Engineer: The target is the ribosomal silencing factor RsfS from Bacteroidota. Its site is a patch of strands edged by loops and a helix, facing a 66-residue helical minibinder.

Target sequence: MEKTEKLVDTIIKGVQEKKGEEIVVINLTEIEGAIAKYFVICQGNSPTQVEAIASSIGDIVRESLHEKPIHVAGLGNNQWVAIDFSDVLVHVFLPETRTYYNLEMLWEDAKLTKIPNLD

Starting binder: MEEELEELKIRALVLAVEVAFNVPDPEIKADKWQKVVDLIRGGDKSVEEQIADIRELIALQKRLLQ

Structure prediction before any mutation:
């Protein structure tokens, strides 16, 4: 398993730990000029849950892979938290904010993988 | 230069999160977000032109956040 794909899998586990939903992985590895290799997009149903999800992702990546994000944006407001792991950009949204910004459509040719919600 | 362009695109996207939260005027927010979308998608412009456009956008984002 490539290092970046292991990072994506670890991020997904962090999202799931805090019951994050509607996880989408956007594979940008075949797109010329893409800003990253992957986006991971998910949502929480409250600002508190969005923050918990973002914190969980940071914790599990640090504990499991000994990596930390380069930048984090949107904490405090918690309508959209972006976590920059260089090759992977993570976005944790409230549902209405996710619909408005519609990051899934930035690259029409990108491969999207939907991760089923856990029970 | 292509690495610089990718880094600038990430910077513009990260700043767009801050603009979305901290800039109250919905027309300004929508305009700046559309500019981020257009620049991230790229286009027919040269790498040098894209870098110049993104640097200009980043400067405007920072000014809005002051």
């Amino acid at each position: 398993m490539e290092k970046t794909e292991k990072l994506v899998d670890t991020i997904i586990k962090g999202v799931q730990e805090k019951k994050g939903e509607e996880i989408v992985v956007i594979n940008l590895t075949e797109i010329e000029g893409a800003i990253a290799k992957y986006f991971v997009i998910c949502q929480g149903n409250s600002p508190t849950q969005v923050e918990a999800i973002a914190s969980s992702i940071g914790d599990i990546v640090r504990e499991s892979l000994h990596e930390k994000p380069i930048h984090v944006a949107g904490l405090g407001n918690n309508q959209w938290v972006a976590i920059d792991f260089s090759d992977v950009l993570v976005h944790v949204f409230l549902p209405e904010t996710r619909t408005y910004y519609n990051l899934e459509m930035l690259w029409e040719d990108a491969k999207l993988t939907k991760i089923p919600n856990l029970d | 230069m292509e690495e610089e362009l990718e880094e600038l695109k990430i910077r513009a996207l990260v700043l767009a999160v801050e603009v979305a939260f901290n800039v109250p005027d919905p027309e300004i927010k929508a305009d700046k977000w559309q500019k981020v979308v257009d620049l991230i998608r790229g286009g027919d412009k040269s790498v040098e032109e894209q870098i110049a456009d993104i640097r200009e956008l980043i400067a405007l984002q920072k000014r809005l956040l002051q």

Analyst: Every structure and binding effect we discuss is computed, not measured. The binder's first helix lies across target I35, A73 and W80, while its second reaches target Y101, L106 and W107.

Engineer: The first step is E6->D. Binder E6 only grazes target A34 and I35. What happens?

Analyst: The prediction is essentially unchanged, so E6 stays. The shorter acid still skims that loop, though binder K9 loses its hydrogen bond to target G33.

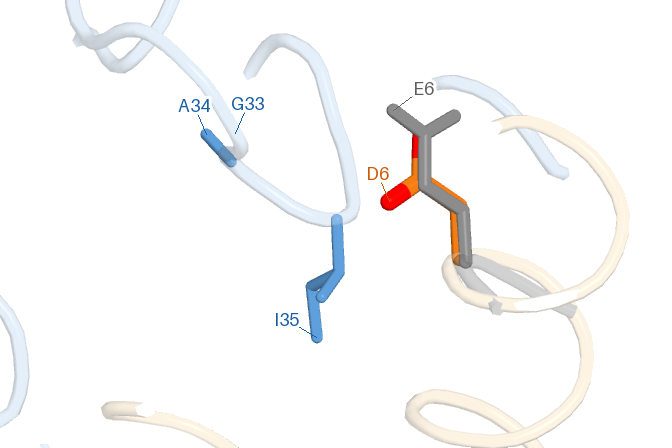
E6->D beside target G33, A34 and I35, with the old side chain gray, the new orange and the target blue. In every panel, a dashed line is a polar contact in that particular model; the text counts only contacts that most of the models share.

Engineer: What about K9->I, V17->A and A30->M? K9 contacts target G33 and I35, V17 rests against A73 and W80, and A30 brushes Y100.

Analyst: The modelled interface deteriorates. No reliable pose emerges, so a cavity left by shrinking V17 is only a guess.

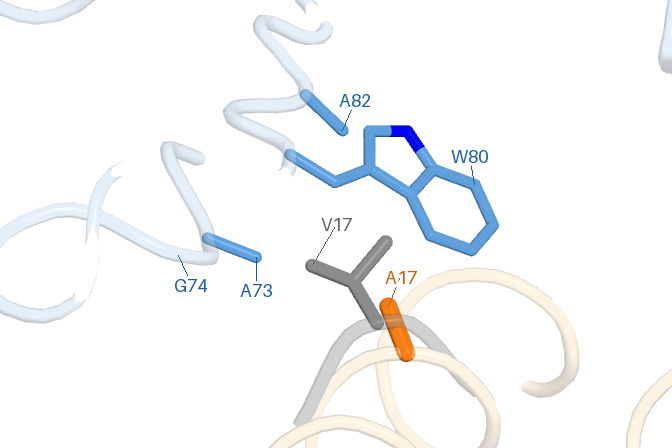
V17->A, overlaid on the earlier pose, near target A73 and W80.

Engineer: And V17->I, A20->W and R41->V? V17 meets target A73 and W80, A20 meets Y101, and R41 hydrogen-bonds to the M105 and L106 backbone.

Analyst: They come out behind in the prediction, with placement uncertain. Tryptophan may crowd the site, and valine's side chain cannot replace arginine's hydrogen bonds.

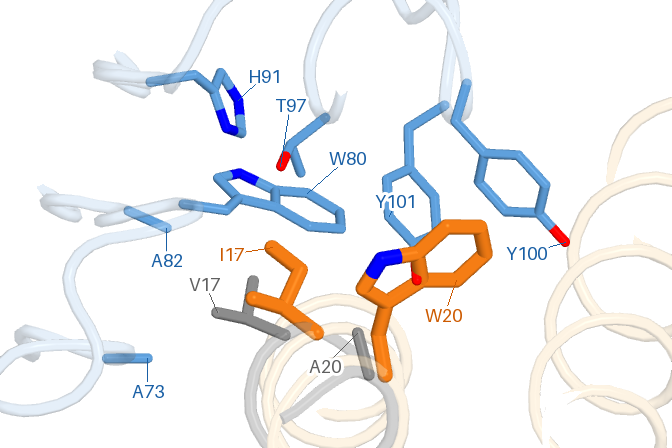
V17->I and A20->W, overlaid on the earlier pose, near target W80 and Y101.

Engineer: In the second helix, W33 touches target W80, Y101 and L103, and I40 touches target I35 and W107. How do W33->V and I40->L fare?

Analyst: The pair is predicted to destabilize the complex. The geometry is unresolved, but valine probably cannot cover what the broad indole ring did.

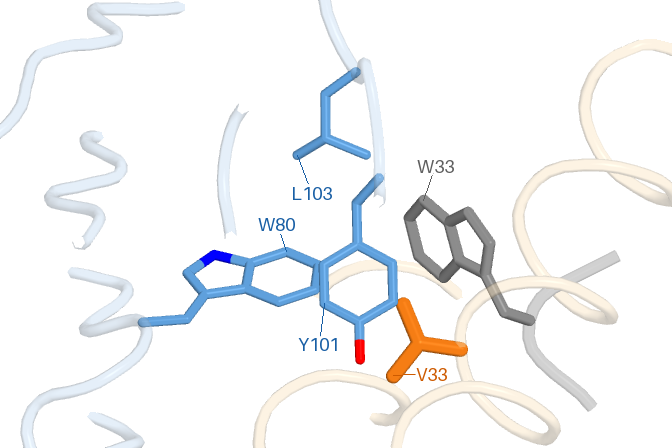
W33->V with target W80, Y101 and L103.

Engineer: Next are V14->F and A16->F, in the first helix. V14 grazes target A73, and A16 has no lasting contact.

Analyst: The modelled interface improves greatly, making this the best design so far. F14 spreads over target H71, A73, A82, I83, D84 and L89, while F16 meets W80 and Y101. Both rings plausibly bury open surface, though their contributions aren't separated.

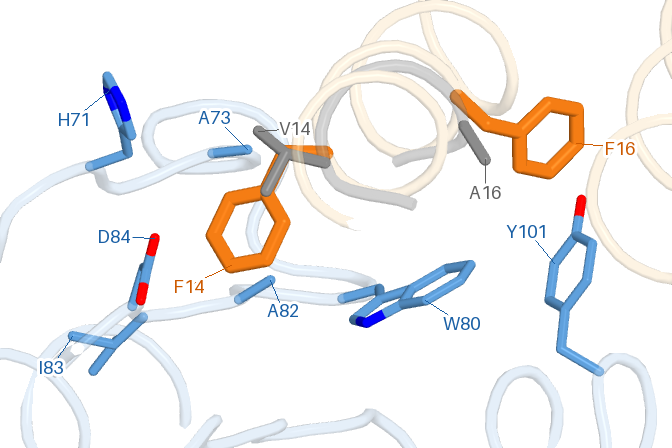
V14->F and A16->F among target H71, A73, W80 and Y101.

Engineer: From there, what of F14->R, N22->M and V37->L? F14 covers that strand patch, N22 brushes target N77, and V37 touches L106.

Analyst: This falls far behind in the prediction, without a dependable pose. Burying a charge in place of F14 is a plausible cause.

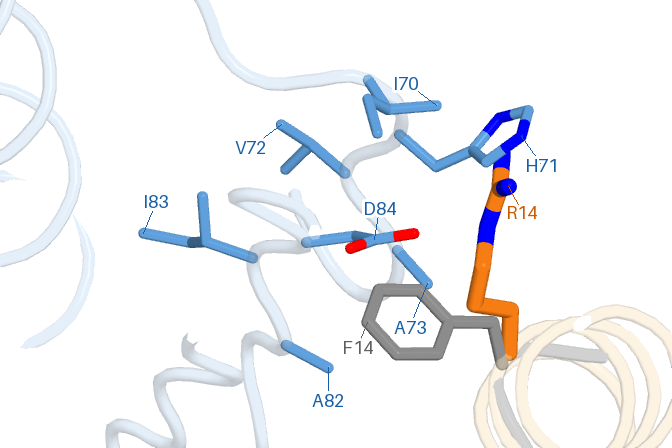
F14->R, overlaid on the earlier pose, near target H71, A82 and D84.

Engineer: L13 leans on target W80. What does L13->I do alone?

Analyst: It is predicted to destabilize the complex. I13 only skims target I35 and W80, and binder F14 loses target L89. Branching nearer the backbone apparently fits less well.

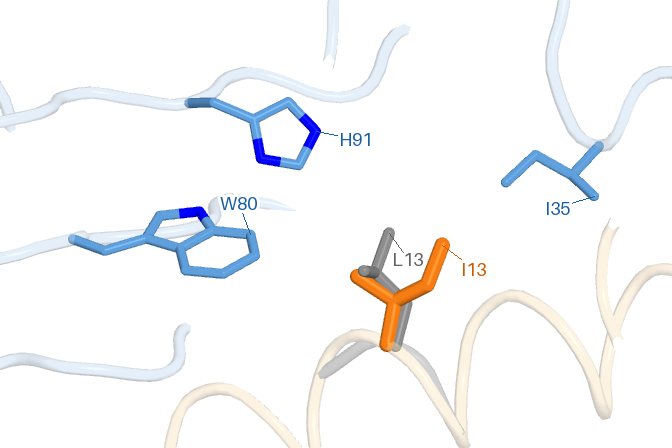
L13->I with target I35, W80 and H91.

Engineer: Now I10->V, E18->F and F21->S. I10 touches target I35, E18 touches A73 and bonds to the G74 backbone, and F21 contacts N77, Q79, W80 and T97.

Analyst: The modelled interface deteriorates sharply. With no trustworthy pose, I can only suspect lost packing and the missing glutamate hydrogen bond.

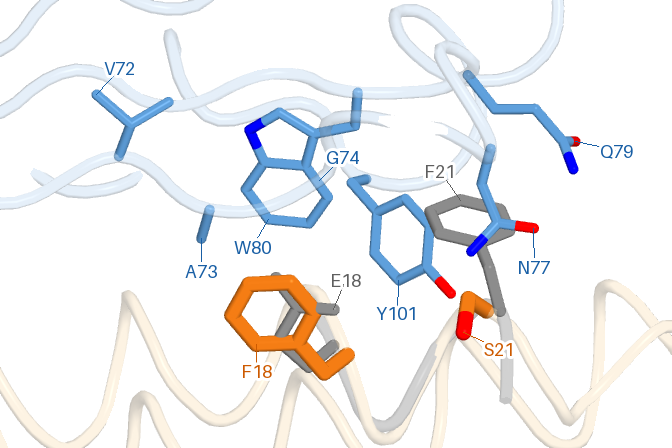
F21->S and E18->F, overlaid on the earlier pose, near target G74 and N77.

Engineer: And F21->N alone, replacing that ring against target N77, Q79, W80 and T97?

Analyst: It comes out far ahead in the prediction and is kept. N21 hydrogen-bonds to the backbone of target N78, Q79 and W80, while its own backbone and binder N22 bond to N77. The compact amide seems to match the loop's exposed polar groups, and binder A20 now settles against target W80 and Y101.

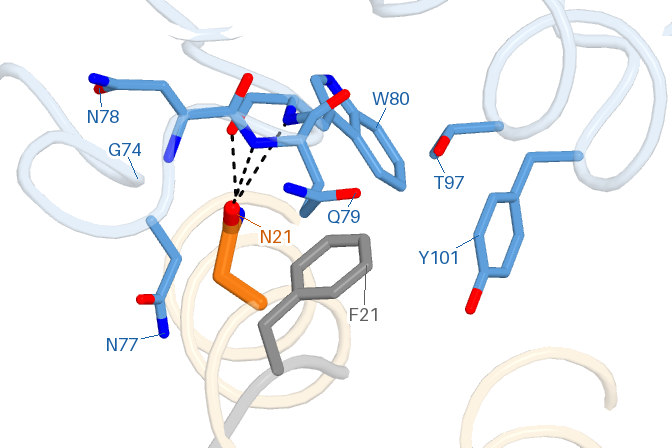
F21->N beside target N77, N78, Q79 and W80.

Engineer: Then E6->K, I10->V and N21->Y? E6 skims the target's G33 to I35 loop, I10 touches target I35, and N21 holds those hydrogen bonds.

Analyst: The modelled interface deteriorates. Y21 bonds to target Q79 and W80 but not N77 or N78, and binder A20 loses its packing. The larger ring may prop the helix away.

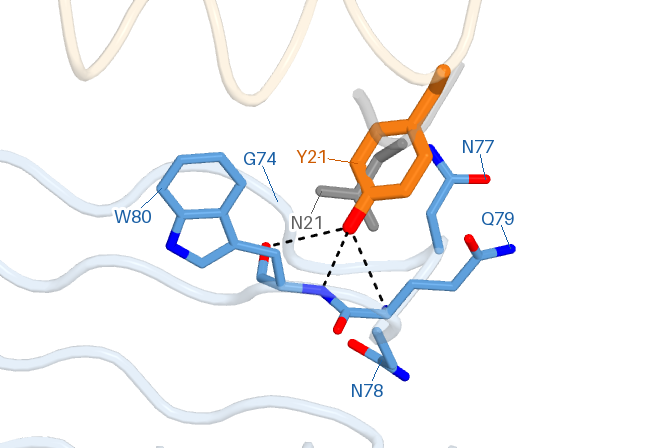
N21->Y with target N77, Q79 and W80.

Engineer: What about F16->W with K29->Q? F16 lies against target W80 and Y101, and K29 grazes Y101.

Analyst: They are predicted to destabilize the complex severely. Both keep their partners, and binder P26 and W33 gain hydrogen bonds while I40 loses target L106. The contacts don't explain so large a drop.

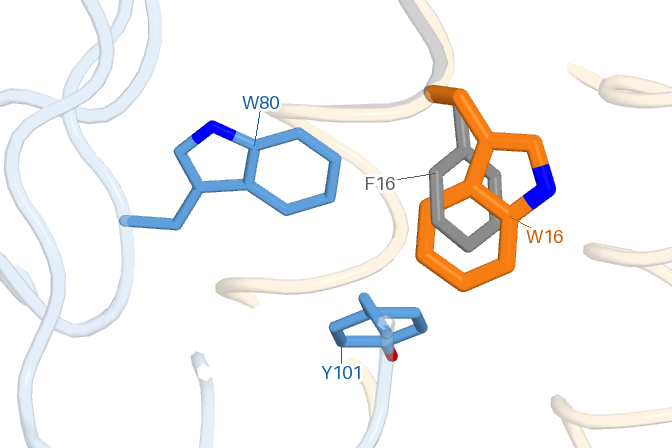
F16->W with target W80 and Y101.

Engineer: Take I10->Y and W33->E. I10 sits on target I35, and W33 on target W80, Y101 and L103.

Analyst: The prediction puts them far behind. Y10 hydrogen-bonds to target D84, but binder E33 merely brushes target Y100. An acid probably cannot replace tryptophan on that hydrophobic cluster.

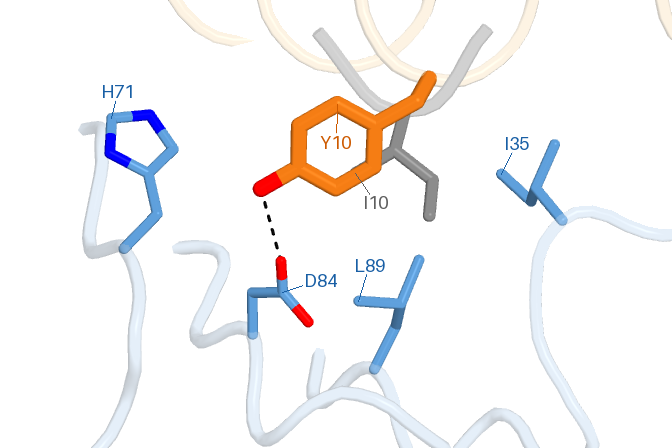
I10->Y near target I35, D84 and L89.

Engineer: How about F14->I, F16->W and N21->Q? F14 covers the target's strands, F16 meets its W80 and Y101, and N21 bonds along N77 to W80.

Analyst: The modelled interface deteriorates greatly. I14 retains only target L89, and Q21 loses the hydrogen bonds. Those losses likely outweigh W16's new bond to target Y101.

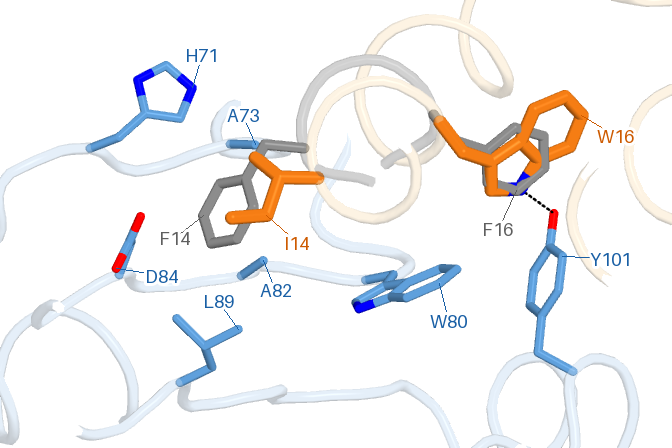
F14->I and F16->W near target W80, L89 and Y101.

Engineer: What does E6->K do by itself, where E6 hardly reaches target G33, A34 and I35?

Analyst: The prediction stays level, so the swap isn't kept. K6 rests on target I35, an edge contact that seems to add little.

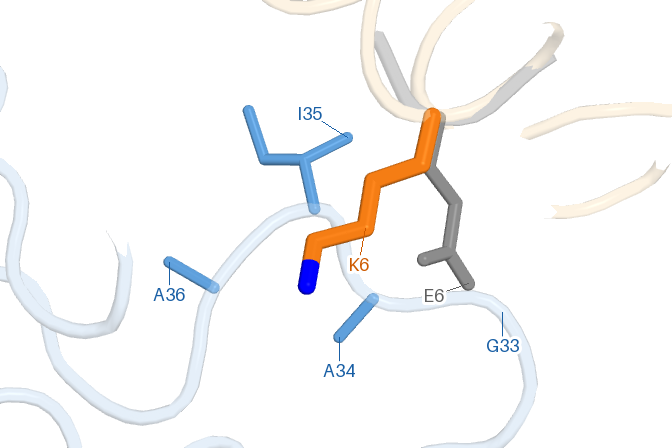
E6->K beside target G33, A34 and I35.

Engineer: Consider K9->W, N21->S and W33->I. K9 touches target I35, N21 bonds along N77 to W80, and binder W33 covers target W80, Y101 and L103.

Analyst: Together they are predicted to destabilize the complex strongly. W9 keeps target I35, but S21 holds only N77, and binder I33 makes no lasting contact. Both smaller residues probably lack the reach.

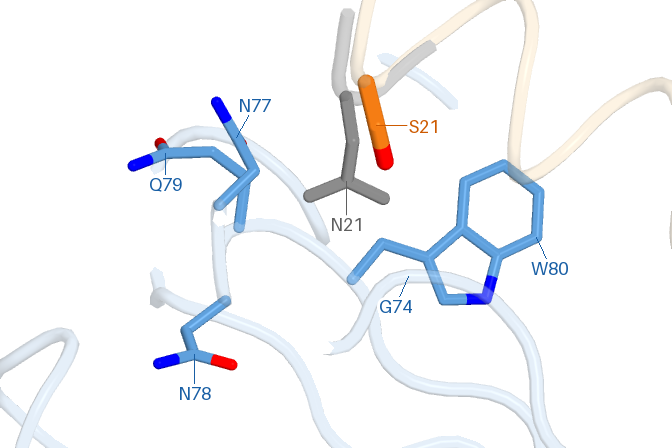
N21->S with target N77, N78 and Q79.

Engineer: And E6->K, E7->R and I54->A? E6 skims the target's I35 loop, while E7 and the third helix's I54 have no steady target partner.

Analyst: The modelled interface improves, and all three join the best design so far. K6 touches target I35, R7 forms a salt bridge with target D84, and A54 stays clear. Since E6->K alone was neutral, the charge pairing is the likeliest reason, though I54->A may contribute.

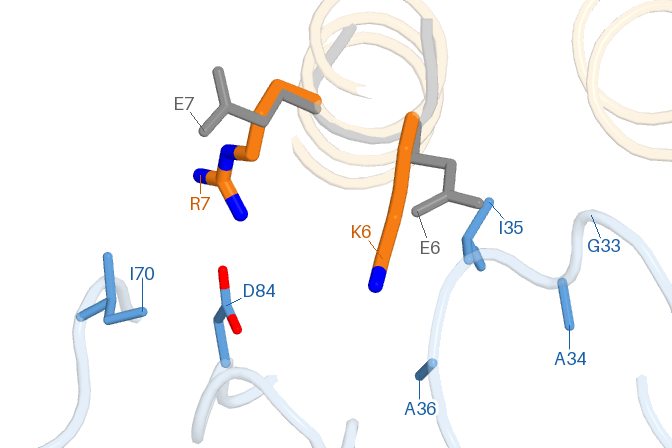
E6->K and E7->R near target I35 and D84.

Engineer: E18 touches target A73 and hydrogen-bonds to the G74 backbone. What follows from E18->K?

Analyst: It comes out about even in the prediction, and E18 stays. K18 keeps the packing without the bond, suggesting that bond is dispensable.

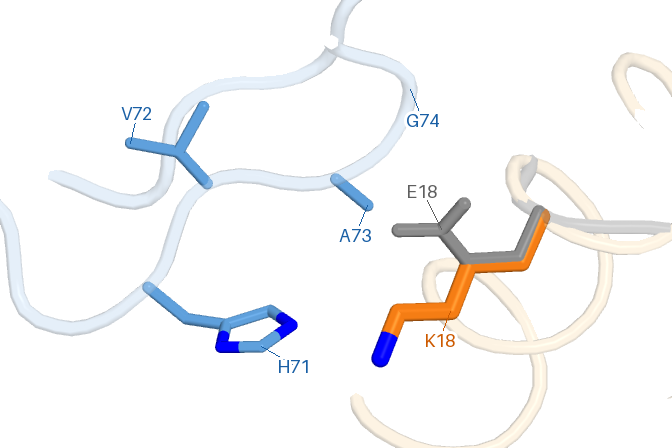
E18->K beside target A73 and G74.

Engineer: What of I10->L, L13->M and V17->L? I10 touches target I35, L13 touches W80, and V17 meets A73, W80 and A82.

Analyst: They land far behind in the prediction. L10 shifts to target L89 and M13 to target I35. L17 keeps its partners, but binder F14 loses target I83 and L89. Shape seems to matter here beyond hydrophobicity.

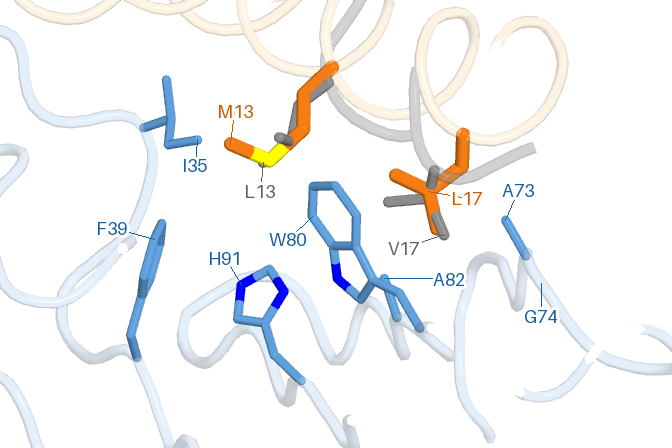
V17->L and L13->M among target I35, A73 and W80.

Engineer: And I10->V, N21->M and I40->N? I10 meets target I35, N21 bonds along N77 to W80, and binder I40 touches target L106 and W107.

Analyst: The modelled interface deteriorates. V10 keeps its contact, but M21 bonds only through its backbone, and N40 loses target L106. Each of those two swaps probably mismatches the polarity of its surroundings.

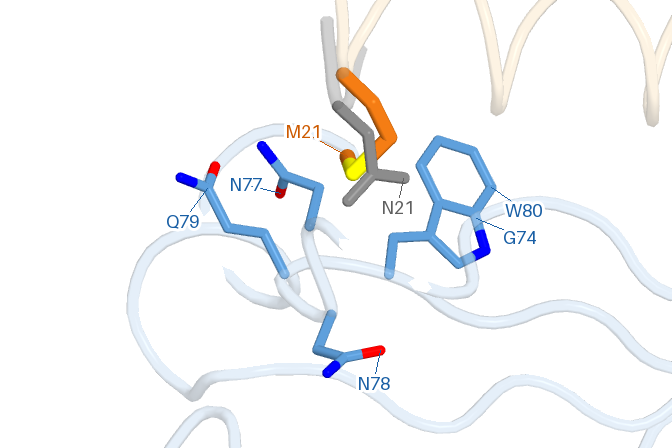
N21->M with target N77, Q79 and W80.

Engineer: Which design is best overall?

Analyst: The one carrying E6->K, E7->R, V14->F, A16->F, F21->N and I54->A, which is far ahead of the start in the prediction and has a confidently modelled interface.

Its sequence: MEEELKRLKIRALFLFVEVANNVPDPEIKADKWQKVVDLIRGGDKSVEEQIADARELIALQKRLLQ

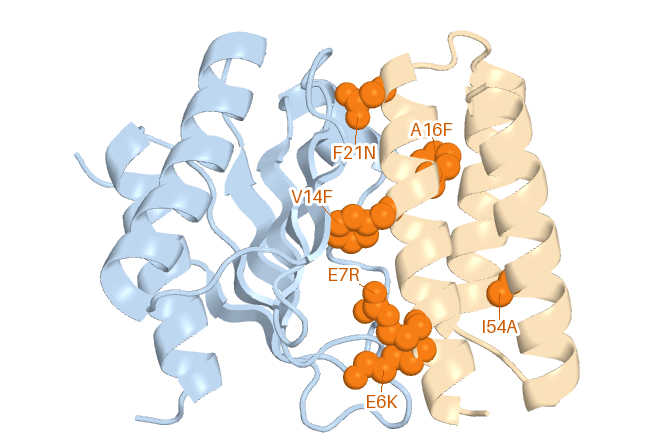
The final complex, target pale blue and binder pale orange, with side chains changed from the start as orange spheres.

Engineer: So what does this target want from a binder?

Analyst: The predictions favor phenylalanine at binder positions 14 and 16, covering the target's strands and its W80 and Y101, and asparagine at 21, bonding to the backbone from target N78 to W80. They favor leucine at 13 and probably arginine at 7, opposite target D84. Binder I10, V17, W33, V37 and I40 supply hydrophobic packing and R41 bonds to target backbone, though the evidence for these comes from combined swaps. Positions 6 and 18 tolerate a charge reversal.

The predictions argue against isoleucine at 13 and phenylalanine at 21. Less directly, they disfavor other replacements for N21, smaller or charged residues at 14 and 33, tryptophan at 16, and reshaping positions 10, 13 and 17 together.